# Designing a minibinder against MoaC

The target is bacterial cyclic pyranopterin monophosphate synthase, MoaC: MNELTHVTDEGDLSMVDISSKSITQRKAIAKGSIFLKESTIDLIEKALVKKGDVFTVSKIAGIMATKKTADVIPLCHPISISHADIALELDRSQKLIKCTATVSTTGKTGVEIEALYAVQVTLLTIYDMCKAHDQSMIMTDITLSLKSGGSKSNLSK

The starting binder is a 94-residue miniprotein: DDEDDEDLSEEEKEEKAYYEANLALVKNTLEIYRSTDGEGEGLAAKMSEDDLKSLAKIFVAYQTPDGKIDYQAIDDAELTPPQRELLALFRQAN

Modelled complex:
């Protein structure tokens, strides 16, 4: 039995065949963090008033990325996203912003890659908007925290 | 920006800063929309400069005391179709 996704028993690349899978509600939650200087956090908080809302722009970028995931990860199936939500939480004491992406669809395959990609694009947009000020930022701890729907929900607490 | 900052009261300077921040927010969001809209044929992609400026003014009018914008409260009836399409993104993100 082949243990790699998108690889045949002969070792060739192929998209997983989902034609016989049932249409169900499917959900994924992904998380990630970006470490920032305290001065960068100050800049982000001031941007609401003077230079545009970094959080809102970054969340919009991540939401729209869920619709483009198959263009970037070509072995993933194109999916009609029914819902995407991105939450950003600033933790000044830890000097980080936490990102949580929740993605849902009704379809034949899960949305875990879409959720992971949404987190990465959101964090990368924060990075891009702040990079002139902060050259020490680290995107880290990008992980899938929930996958549900389909024939089996595999993530335990 | 048509006015010299030295002639403005402190309150007027603050109002101008809010408008400029919201104009930047709308312009940045439109840029993301255009770069993601592969064919460039979505309604918001064709938004006029006047639509951008008027949407930014609307955002100022719906700012709450904490500096956030109550996107859900905005009255769609006064918006053009390109503005409504872009506003939907702001509502989804907030």
């Amino acid at each position: 039995m082949n243990e790699l996704t998108h690889v045949t028993d002969e070792g060739d690349l192929s998209m997983v065949d989902i034609s016989s899978k049932s249409i169900t509600q499917r959900k994924a939650i992904a998380k990630g963090s970006i470490f920032l200087k305290e001065s960068t956090i100050d800049l982000i908080e001031k941007a609401l008033v003077k230079k545009g809302d970094v959080f809102t722009v970054s969340k919009i970028a991540g939401i729209m990325a869920t619709k483009k995931t198959a263009d970037v990860i070509p072995l993933c199936h194109p999916i009609s996203i029914s819902h995407a939500d991105i939450a950003l939480e600033l933790d000044r004491s830890q000097k980080l912003i936490k990102c949580t992406a929740t993605v849902s669809t009704t379809g034949k395959t899960g949305v875990e890659i879409e959720a992971l990609y949404a987190v990465q694009v959101t964090l990368l947009t924060i990075y891009d908007m702040c990079k002139a000020h902060d050259q020490s930022m680290i995107m880290t701890d990008i992980t899938l925290s929930l996958k549900s729907g389909g024939s089996k929900s595999n993530l335990s607490k | 920006d048509d006015e010299d900052d030295e002639d403005l009261s402190e309150e007027e300077k603050e109002e101008k800063a809010y408008y400029e921040a919201n104009l930047a927010l709308v312009k940045n969001t439109l840029e993301i929309y255009r770069s993601t809209d592969g064919e460039g044929e979505g309604l918001a992609a064709k938004m006029s400069e006047d639509d951008l400026k008027s949407l930014a003014k609307i955002f100022v009018a719906y700012q709450t005391p904490d500096g956030k914008i109550d996107y859900q409260a905005i009255d769609d009836a006064e918006l053009t179709p390109p503005q409504r399409e872009l506003l939907a993104l702001f509502r989804q993100a907030n």

The site on MoaC runs from Glu45 to Lys68. It includes a loop, Ala47 to Asp53, and a helix that presents a largely nonpolar face of Thr56, Val57, Ile60, Ala61 and Met64, bordered by lysines. Helix 1 of the binder lies along both, while helix 4 meets the target helix alongside it.

Every structure and outcome here is computed, and none is measured. Each design is compared with the current lead, initially the starting binder. Substitutions always refer to the binder.

## Binder helices 1 and 4 across the site

For the Ala21→Tyr/Ala24→Asn/Leu89→Ile design, binding to the target probably deteriorates. In the starting binder, Ala21 and Ala24 of helix 1 sit by the target's Lys50 and Lys51, respectively, and Leu89 of helix 4 rests on its Ile60 and Met64. The variant has no reliable placement, so the loss cannot be traced to one substitution.

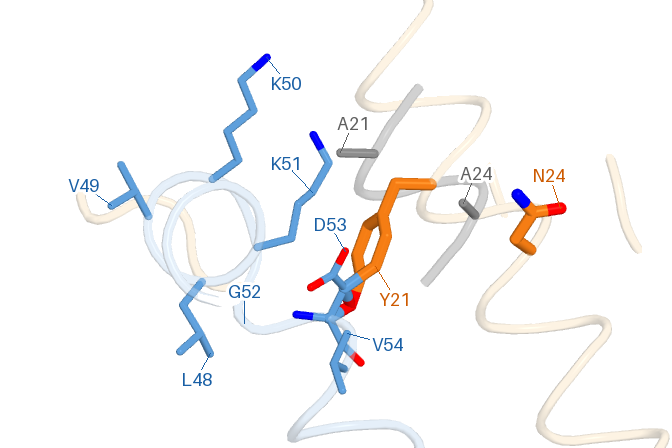
Ala21→Tyr and Ala24→Asn beside target residues Leu48 to Val54, with old side chains in gray, new ones in orange and the target in blue. In every panel, a dashed line is a polar contact in that particular model; some don't hold up in repeat predictions, and the text doesn't count them.

The complex with Thr29→Val/Asp66→Ser is predicted to be tighter than the current lead's. Val29 in helix 1 keeps threonine's contact with the target's Ile60, which binder Ala93 now also reaches. Exchanging a hydroxyl for a methyl plausibly suits this nonpolar neighbor. Loop position 66 makes no lasting target contact in either form, though its contribution is not separated. Both substitutions are carried forward.

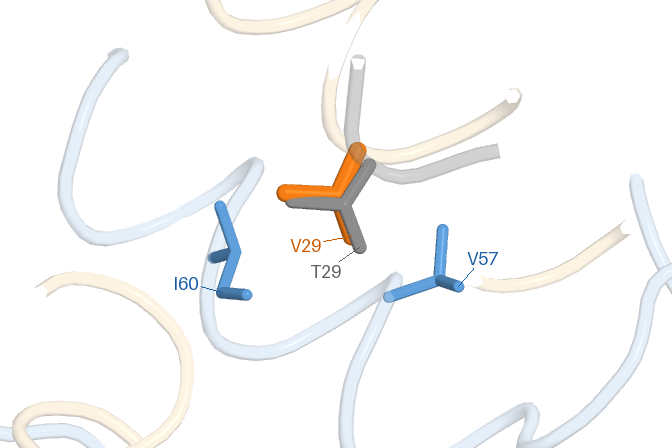
Thr29→Val with target Val57 and Ile60.

If Ile32→Leu/Phe90→Tyr/Ala93→Ile is tested, it should come out far behind the current lead. In the lead, Ile32 covers the target's Val57, Ala61 and Met64. On helix 4, Phe90 meets Thr56 and Ile60, while Ala93 lies against Lys59 and Ile60 and hydrogen-bonds to Lys59 through its backbone. Altered branching and extra bulk may spoil this fit, but no dependable complex emerges to show how.

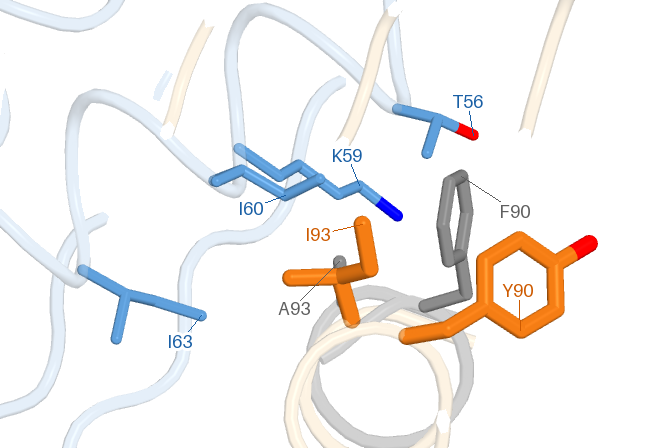
Ala93→Ile and Phe90→Tyr near target Thr56, Lys59, Ile60 and Ile63.

When Val29→Pro/Ser35→Tyr/Thr36→Gln is modeled, the complex is strongly destabilized and its arrangement becomes uncertain. Val29 normally contacts the target's Ile60, Ser35 grazes Lys68, and Thr36 rests on Met64 and Lys68. Proline lacks the amide hydrogen that a helix needs and may distort helix 1, although the two larger side chains could also contribute.

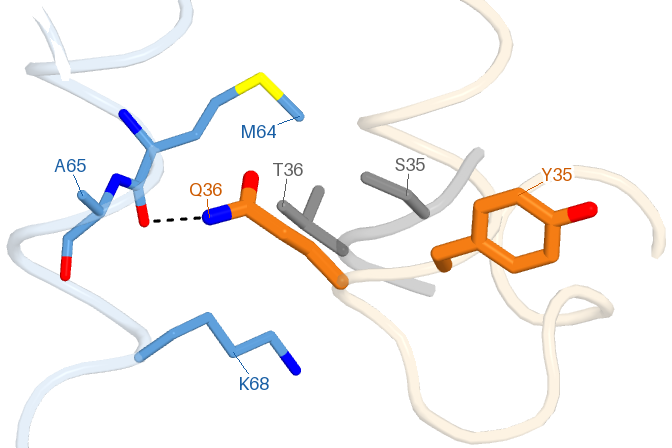
Thr36→Gln and Ser35→Tyr near target Met64, Ala65 and Lys68.

With Leu25→Ile, binding probably weakens. Leucine in helix 1 spans the target's Asp53 and Thr56, whereas isoleucine touches Gly52 and Asp53. The side chain apparently gives up its hold on the target helix and moves toward the loop, with no polar group to make use of the backbone there.

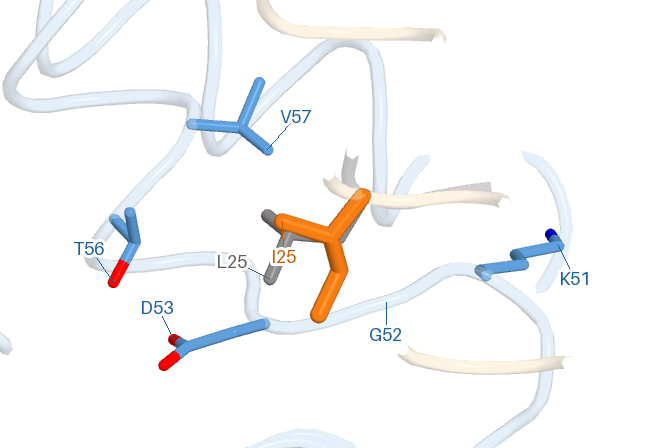
Leu25→Ile among target Lys51, Gly52, Asp53, Thr56 and Val57.

Leu25→Phe/Thr36→Asp/Gln92→Arg is expected to bind much less tightly than the current lead. It puts a ring where leucine meets the target's Asp53 and Thr56, and a charge where threonine meets Met64 and Lys68. It also replaces Gln92 of helix 4, which lies on target Ile63 and hydrogen-bonds to the Ala84 backbone. With no trustworthy placement, the cause remains open.

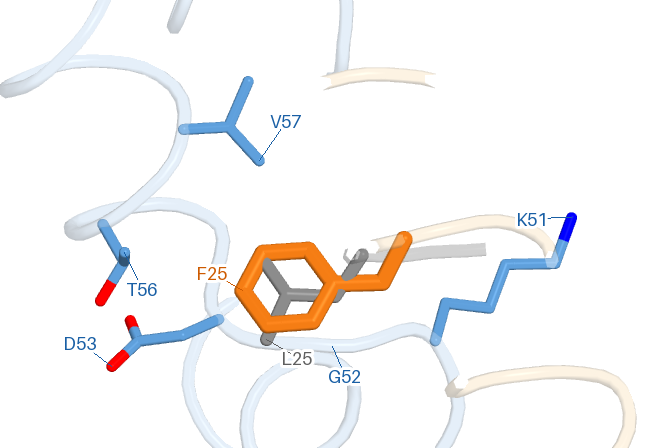
Leu25→Phe near target Gly52, Asp53, Thr56 and Val57.

In a test, Ser35→Gln/Gln92→Asn/Ala93→Tyr should fall well behind the current lead. Ser35 only brushes the target's Lys68, and a shorter amide at 92 may not reach Ala84. Tyrosine at 93 could crowd the target's Lys59 and Ile60, as isoleucine may have done earlier. Neither idea can be checked, because the variant's position is unresolved.

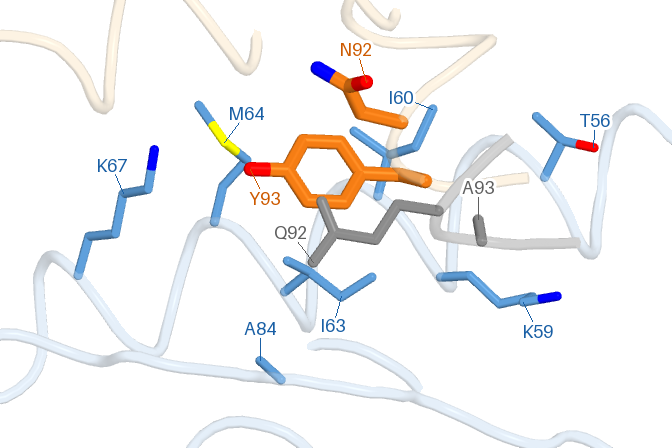
Ala93→Tyr and Gln92→Asn near target Lys59, Ile60, Ile63 and Ala84.

Modeling Asn28→Pro/Ile32→Lys/Ser35→Ala greatly destabilizes the complex, leaving no convincing binding mode. Asn28 and Ile32 both touch the target's Val57 in the lead, while Ser35 is peripheral. A proline within helix 1 and a charge facing target Ala61 and Met64 are both plausible liabilities.

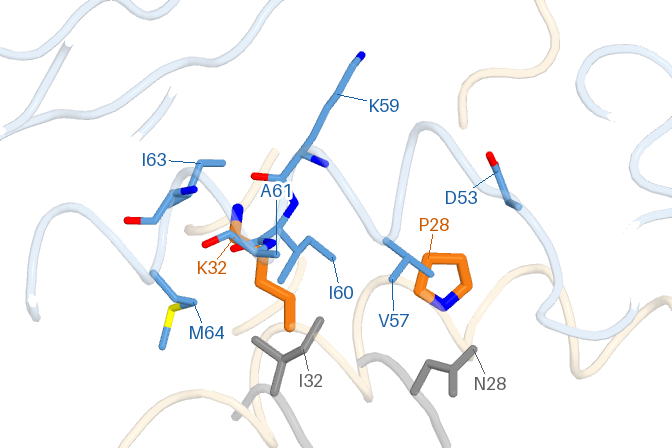
Ile32→Lys and Asn28→Pro laid onto the earlier design's pose, near target Val57, Ile60, Ala61 and Met64.

## Helix 1 at the target loop

For Ala21→Tyr alone, binding probably improves. Alanine scarcely reaches the target's Gly52 in the current lead. Tyrosine lies against Ala47, Gly52 and Asp53 and hydrogen-bonds to the Asp53 backbone. A broad ring with a polar tip appears well suited to a loop offering both surface and accessible backbone. Tyr21 is kept, and it seems unlikely to explain the first design's loss by itself.

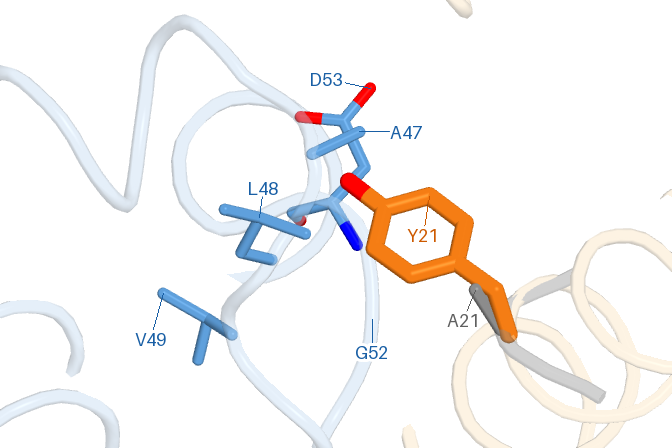
Ala21→Tyr against target Ala47, Leu48, Val49, Gly52 and Asp53.

The Ala24→Ile complex is predicted to be far looser than the current lead's. Both side chains touch the target's Lys51. Elsewhere, binder Tyr21 loses its packing on Asp53, and target Val57 trades contact with Asn28 for contact with Ile32. The branched, nonpolar residue may shift helix 1 against the loop without offering a hydrogen bond in return.

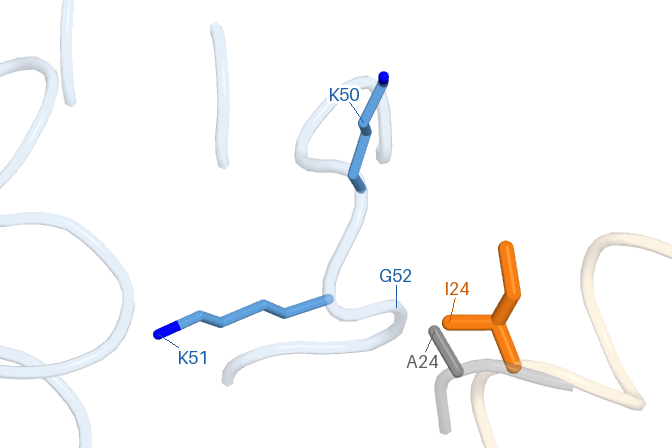
Ala24→Ile beside target Lys50, Lys51 and Gly52.

If tested, Tyr18→Arg/Ala24→Asn/Leu25→Asn should come out ahead of the current lead. Asn24 retains the contact with the target's Lys51 and adds a hydrogen bond to the Lys50 backbone. Asn25 leaves Thr56 for Gly52 and Asp53, as isoleucine did, but also hydrogen-bonds to the Asp53 backbone. Position 18 has no persistent contact before or after. Short amides seem to match this loop, although the individual contributions are unknown. All three substitutions join the lead.

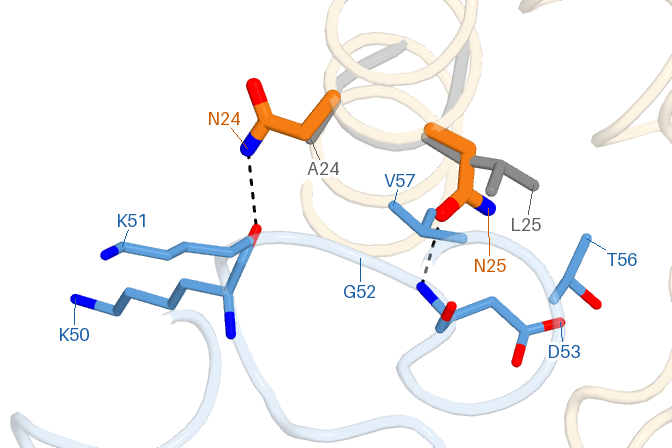
Leu25→Asn and Ala24→Asn along target Lys50, Lys51, Gly52 and Asp53.

## The target helix and its junction with the loop

When Leu89→Ile is modeled alone, the complex is destabilized. Leucine in helix 4 bridges the target's Ile60 and Met64, but isoleucine keeps only Ile60, which binder Ile32 now also touches. Branching nearer the backbone probably costs the reach to Met64. This substitution may therefore have contributed to the first design's loss.

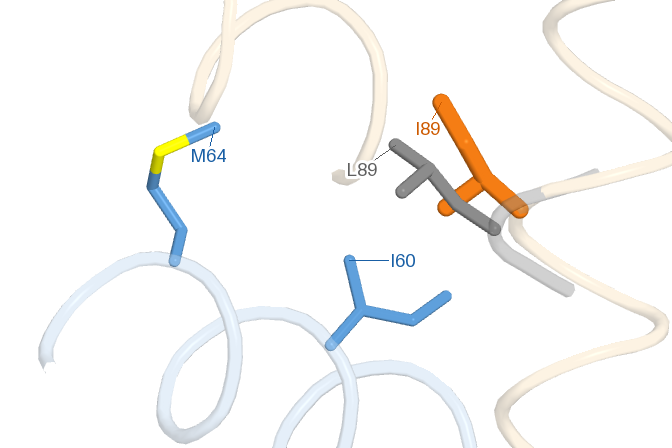
Leu89→Ile with target Ile60 and Met64.

With Asn28→Asp/Phe90→Leu, binding probably deteriorates sharply. In the current lead, Asn28 hydrogen-bonds to the backbone of the target's Lys51, and Phe90 covers Thr56 and Ile60. Aspartate cannot donate a side-chain hydrogen bond, and leucine offers less surface than the ring. Either could matter, but the variant cannot be placed with confidence.

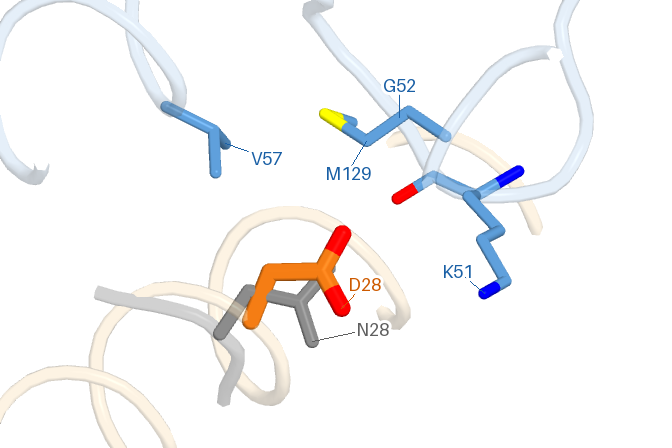
Asn28→Asp near target Lys51, Gly52, Val57 and Met129.

Asn25→Gln/Asn28→Leu/Leu89→Tyr is predicted to bind far less tightly than the current lead. Gln25 preserves the hydrogen bond to the target's Asp53 backbone, while its packing moves from Asp53 to Val57. Leu28 gives up the Lys51 backbone bond and meets Val57 and Met129. Tyr89 keeps Ile60 and Met64, adds Ile63 and hydrogen-bonds to Lys67. The lost bond at 28 is a candidate cause, but the contacts do not account well for so large a drop.

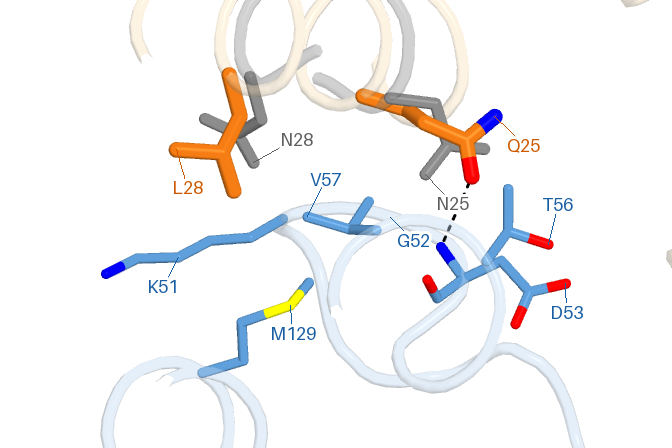
Asn25→Gln and Asn28→Leu near target Lys51, Asp53, Val57 and Met129.

Asn25→His/Ile32→Lys/Gln92→Tyr should trail the current lead by a wide margin if tested. Rings replace the amides that bond to the target backbone at Asp53 and Ala84, and lysine again replaces the isoleucine on Ala61 and Met64. Burying that charge is probably costly, but there is no reliable complex, and Lys32 never appears alone.

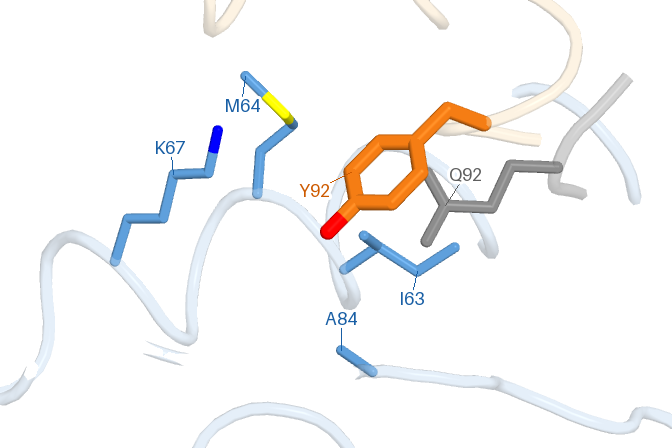
Gln92→Tyr laid onto the earlier design's pose, near target Ile63, Met64, Lys67 and Ala84.

## The edges of the interface

In the model, Glu15→Ala/Gly42→Glu/Gln92→Ser stabilizes the complex. Positions 15 and 42, in helices 1 and 2, make no steady target contact in either form. Ser92 gives up glutamine's contacts with the target's Ile63 and Ala84, and binder Leu89 loses Ile60. Meanwhile, binder Asp37 forms a salt bridge with target Lys67. That pairing may offset the losses, though the contacts do not reveal which substitution helps. All three are retained.

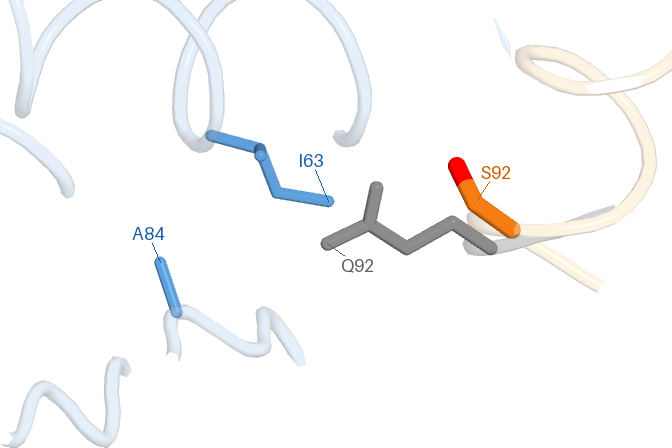
Gln92→Ser near target Ile63 and Ala84.

For Asn24→Glu, binding probably declines. Glutamate still touches the target's Lys51 but loses the hydrogen bond to the Lys50 backbone. Binder Tyr21 also slips off Val49, while Asn28 regains Val57. Although the neighboring lysines are positive, no salt bridge appears, suggesting that a hydrogen-bond donor is worth more here than a complementary charge.

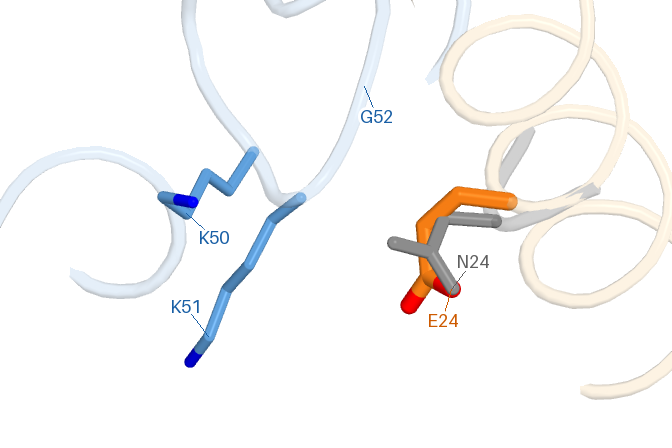
Asn24→Glu beside target Lys50, Lys51 and Gly52.

The Asp1→Pro/Gly67→Val complex is expected to be much weaker than the current lead's. Position 1 has no stable target contact either way. Valine in the binder loop rests on the target's Ala47, which glycine only skims, and binder Asn28 picks up Val57. These added contacts do not explain the loss. The loop may need a backbone conformation that is accessible to glycine but strained for valine.

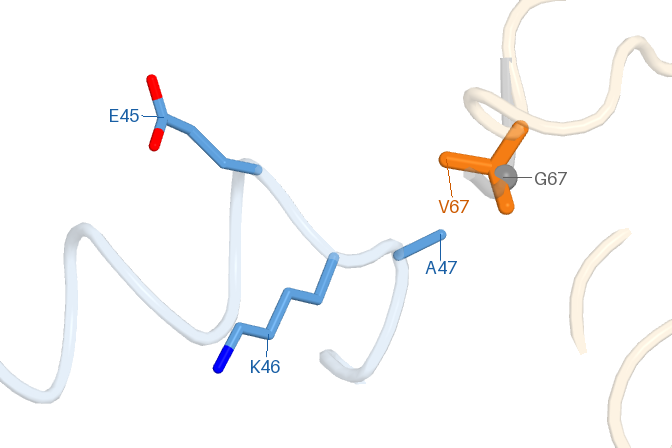
Gly67→Val near target Glu45, Lys46 and Ala47.

## The final complex and the demands of the site

The best design overall carries Glu15→Ala/Tyr18→Arg/Ala21→Tyr/Ala24→Asn/Leu25→Asn/Thr29→Val/Gly42→Glu/Asp66→Ser/Gln92→Ser. It is predicted to bind far better than the starting binder, with a confidently modeled interface.

Its sequence is: DDEDDEDLSEEEKEAKARYEYNLNNVKNVLEIYRSTDGEGEELAAKMSEDDLKSLAKIFVAYQTPSGKIDYQAIDDAELTPPQRELLALFRSAN

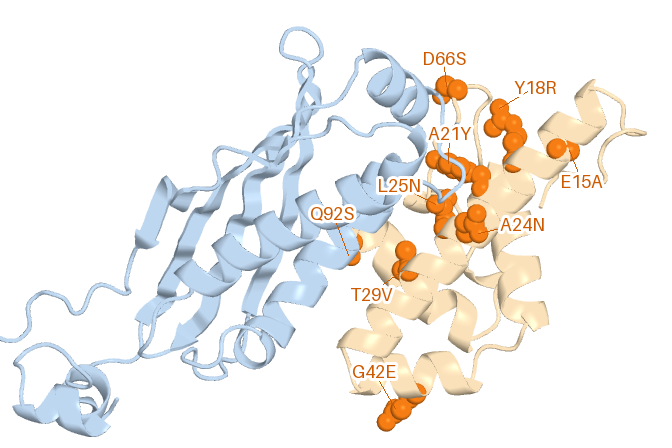
The whole final complex, with the target in pale blue, the binder in pale orange and side chains that differ from the start as orange spheres.

At the target loop, the predictions favor side chains that hydrogen-bond to the backbone. Binder Tyr21 covers Ala47, Val49, Gly52 and Asp53 and bonds to Asp53. Asn24, Asn25 and Asn28 bond to Lys50, Asp53 and Lys51, respectively. Tyr21 and Asn24 have the most direct support, from single substitutions.

On the target helix, they favor closely fitted, mostly nonpolar side chains. Binder Val29 and Ile32 cover Ile60, with Ile32 extending to Ala61 and Met64. Tyr33, Thr36 and Leu89 also gather around Met64, Phe90 rests on Thr56, and the small Ala93 fits against Lys59 and Ile60. At the margins, binder Asp37 pairs with Lys67 and Asn94 hydrogen-bonds to Thr56.

The predictions argue against isoleucine at binder positions 24, 25 and 89, and against glutamate at 24. Less certainly, since these changes come only in combinations, they disfavor proline within helix 1, lysine at 32, bulk at 93 and valine in place of Gly67. Additional contact does not by itself improve predicted binding, so each side chain should match the shape and chemistry of the patch it faces.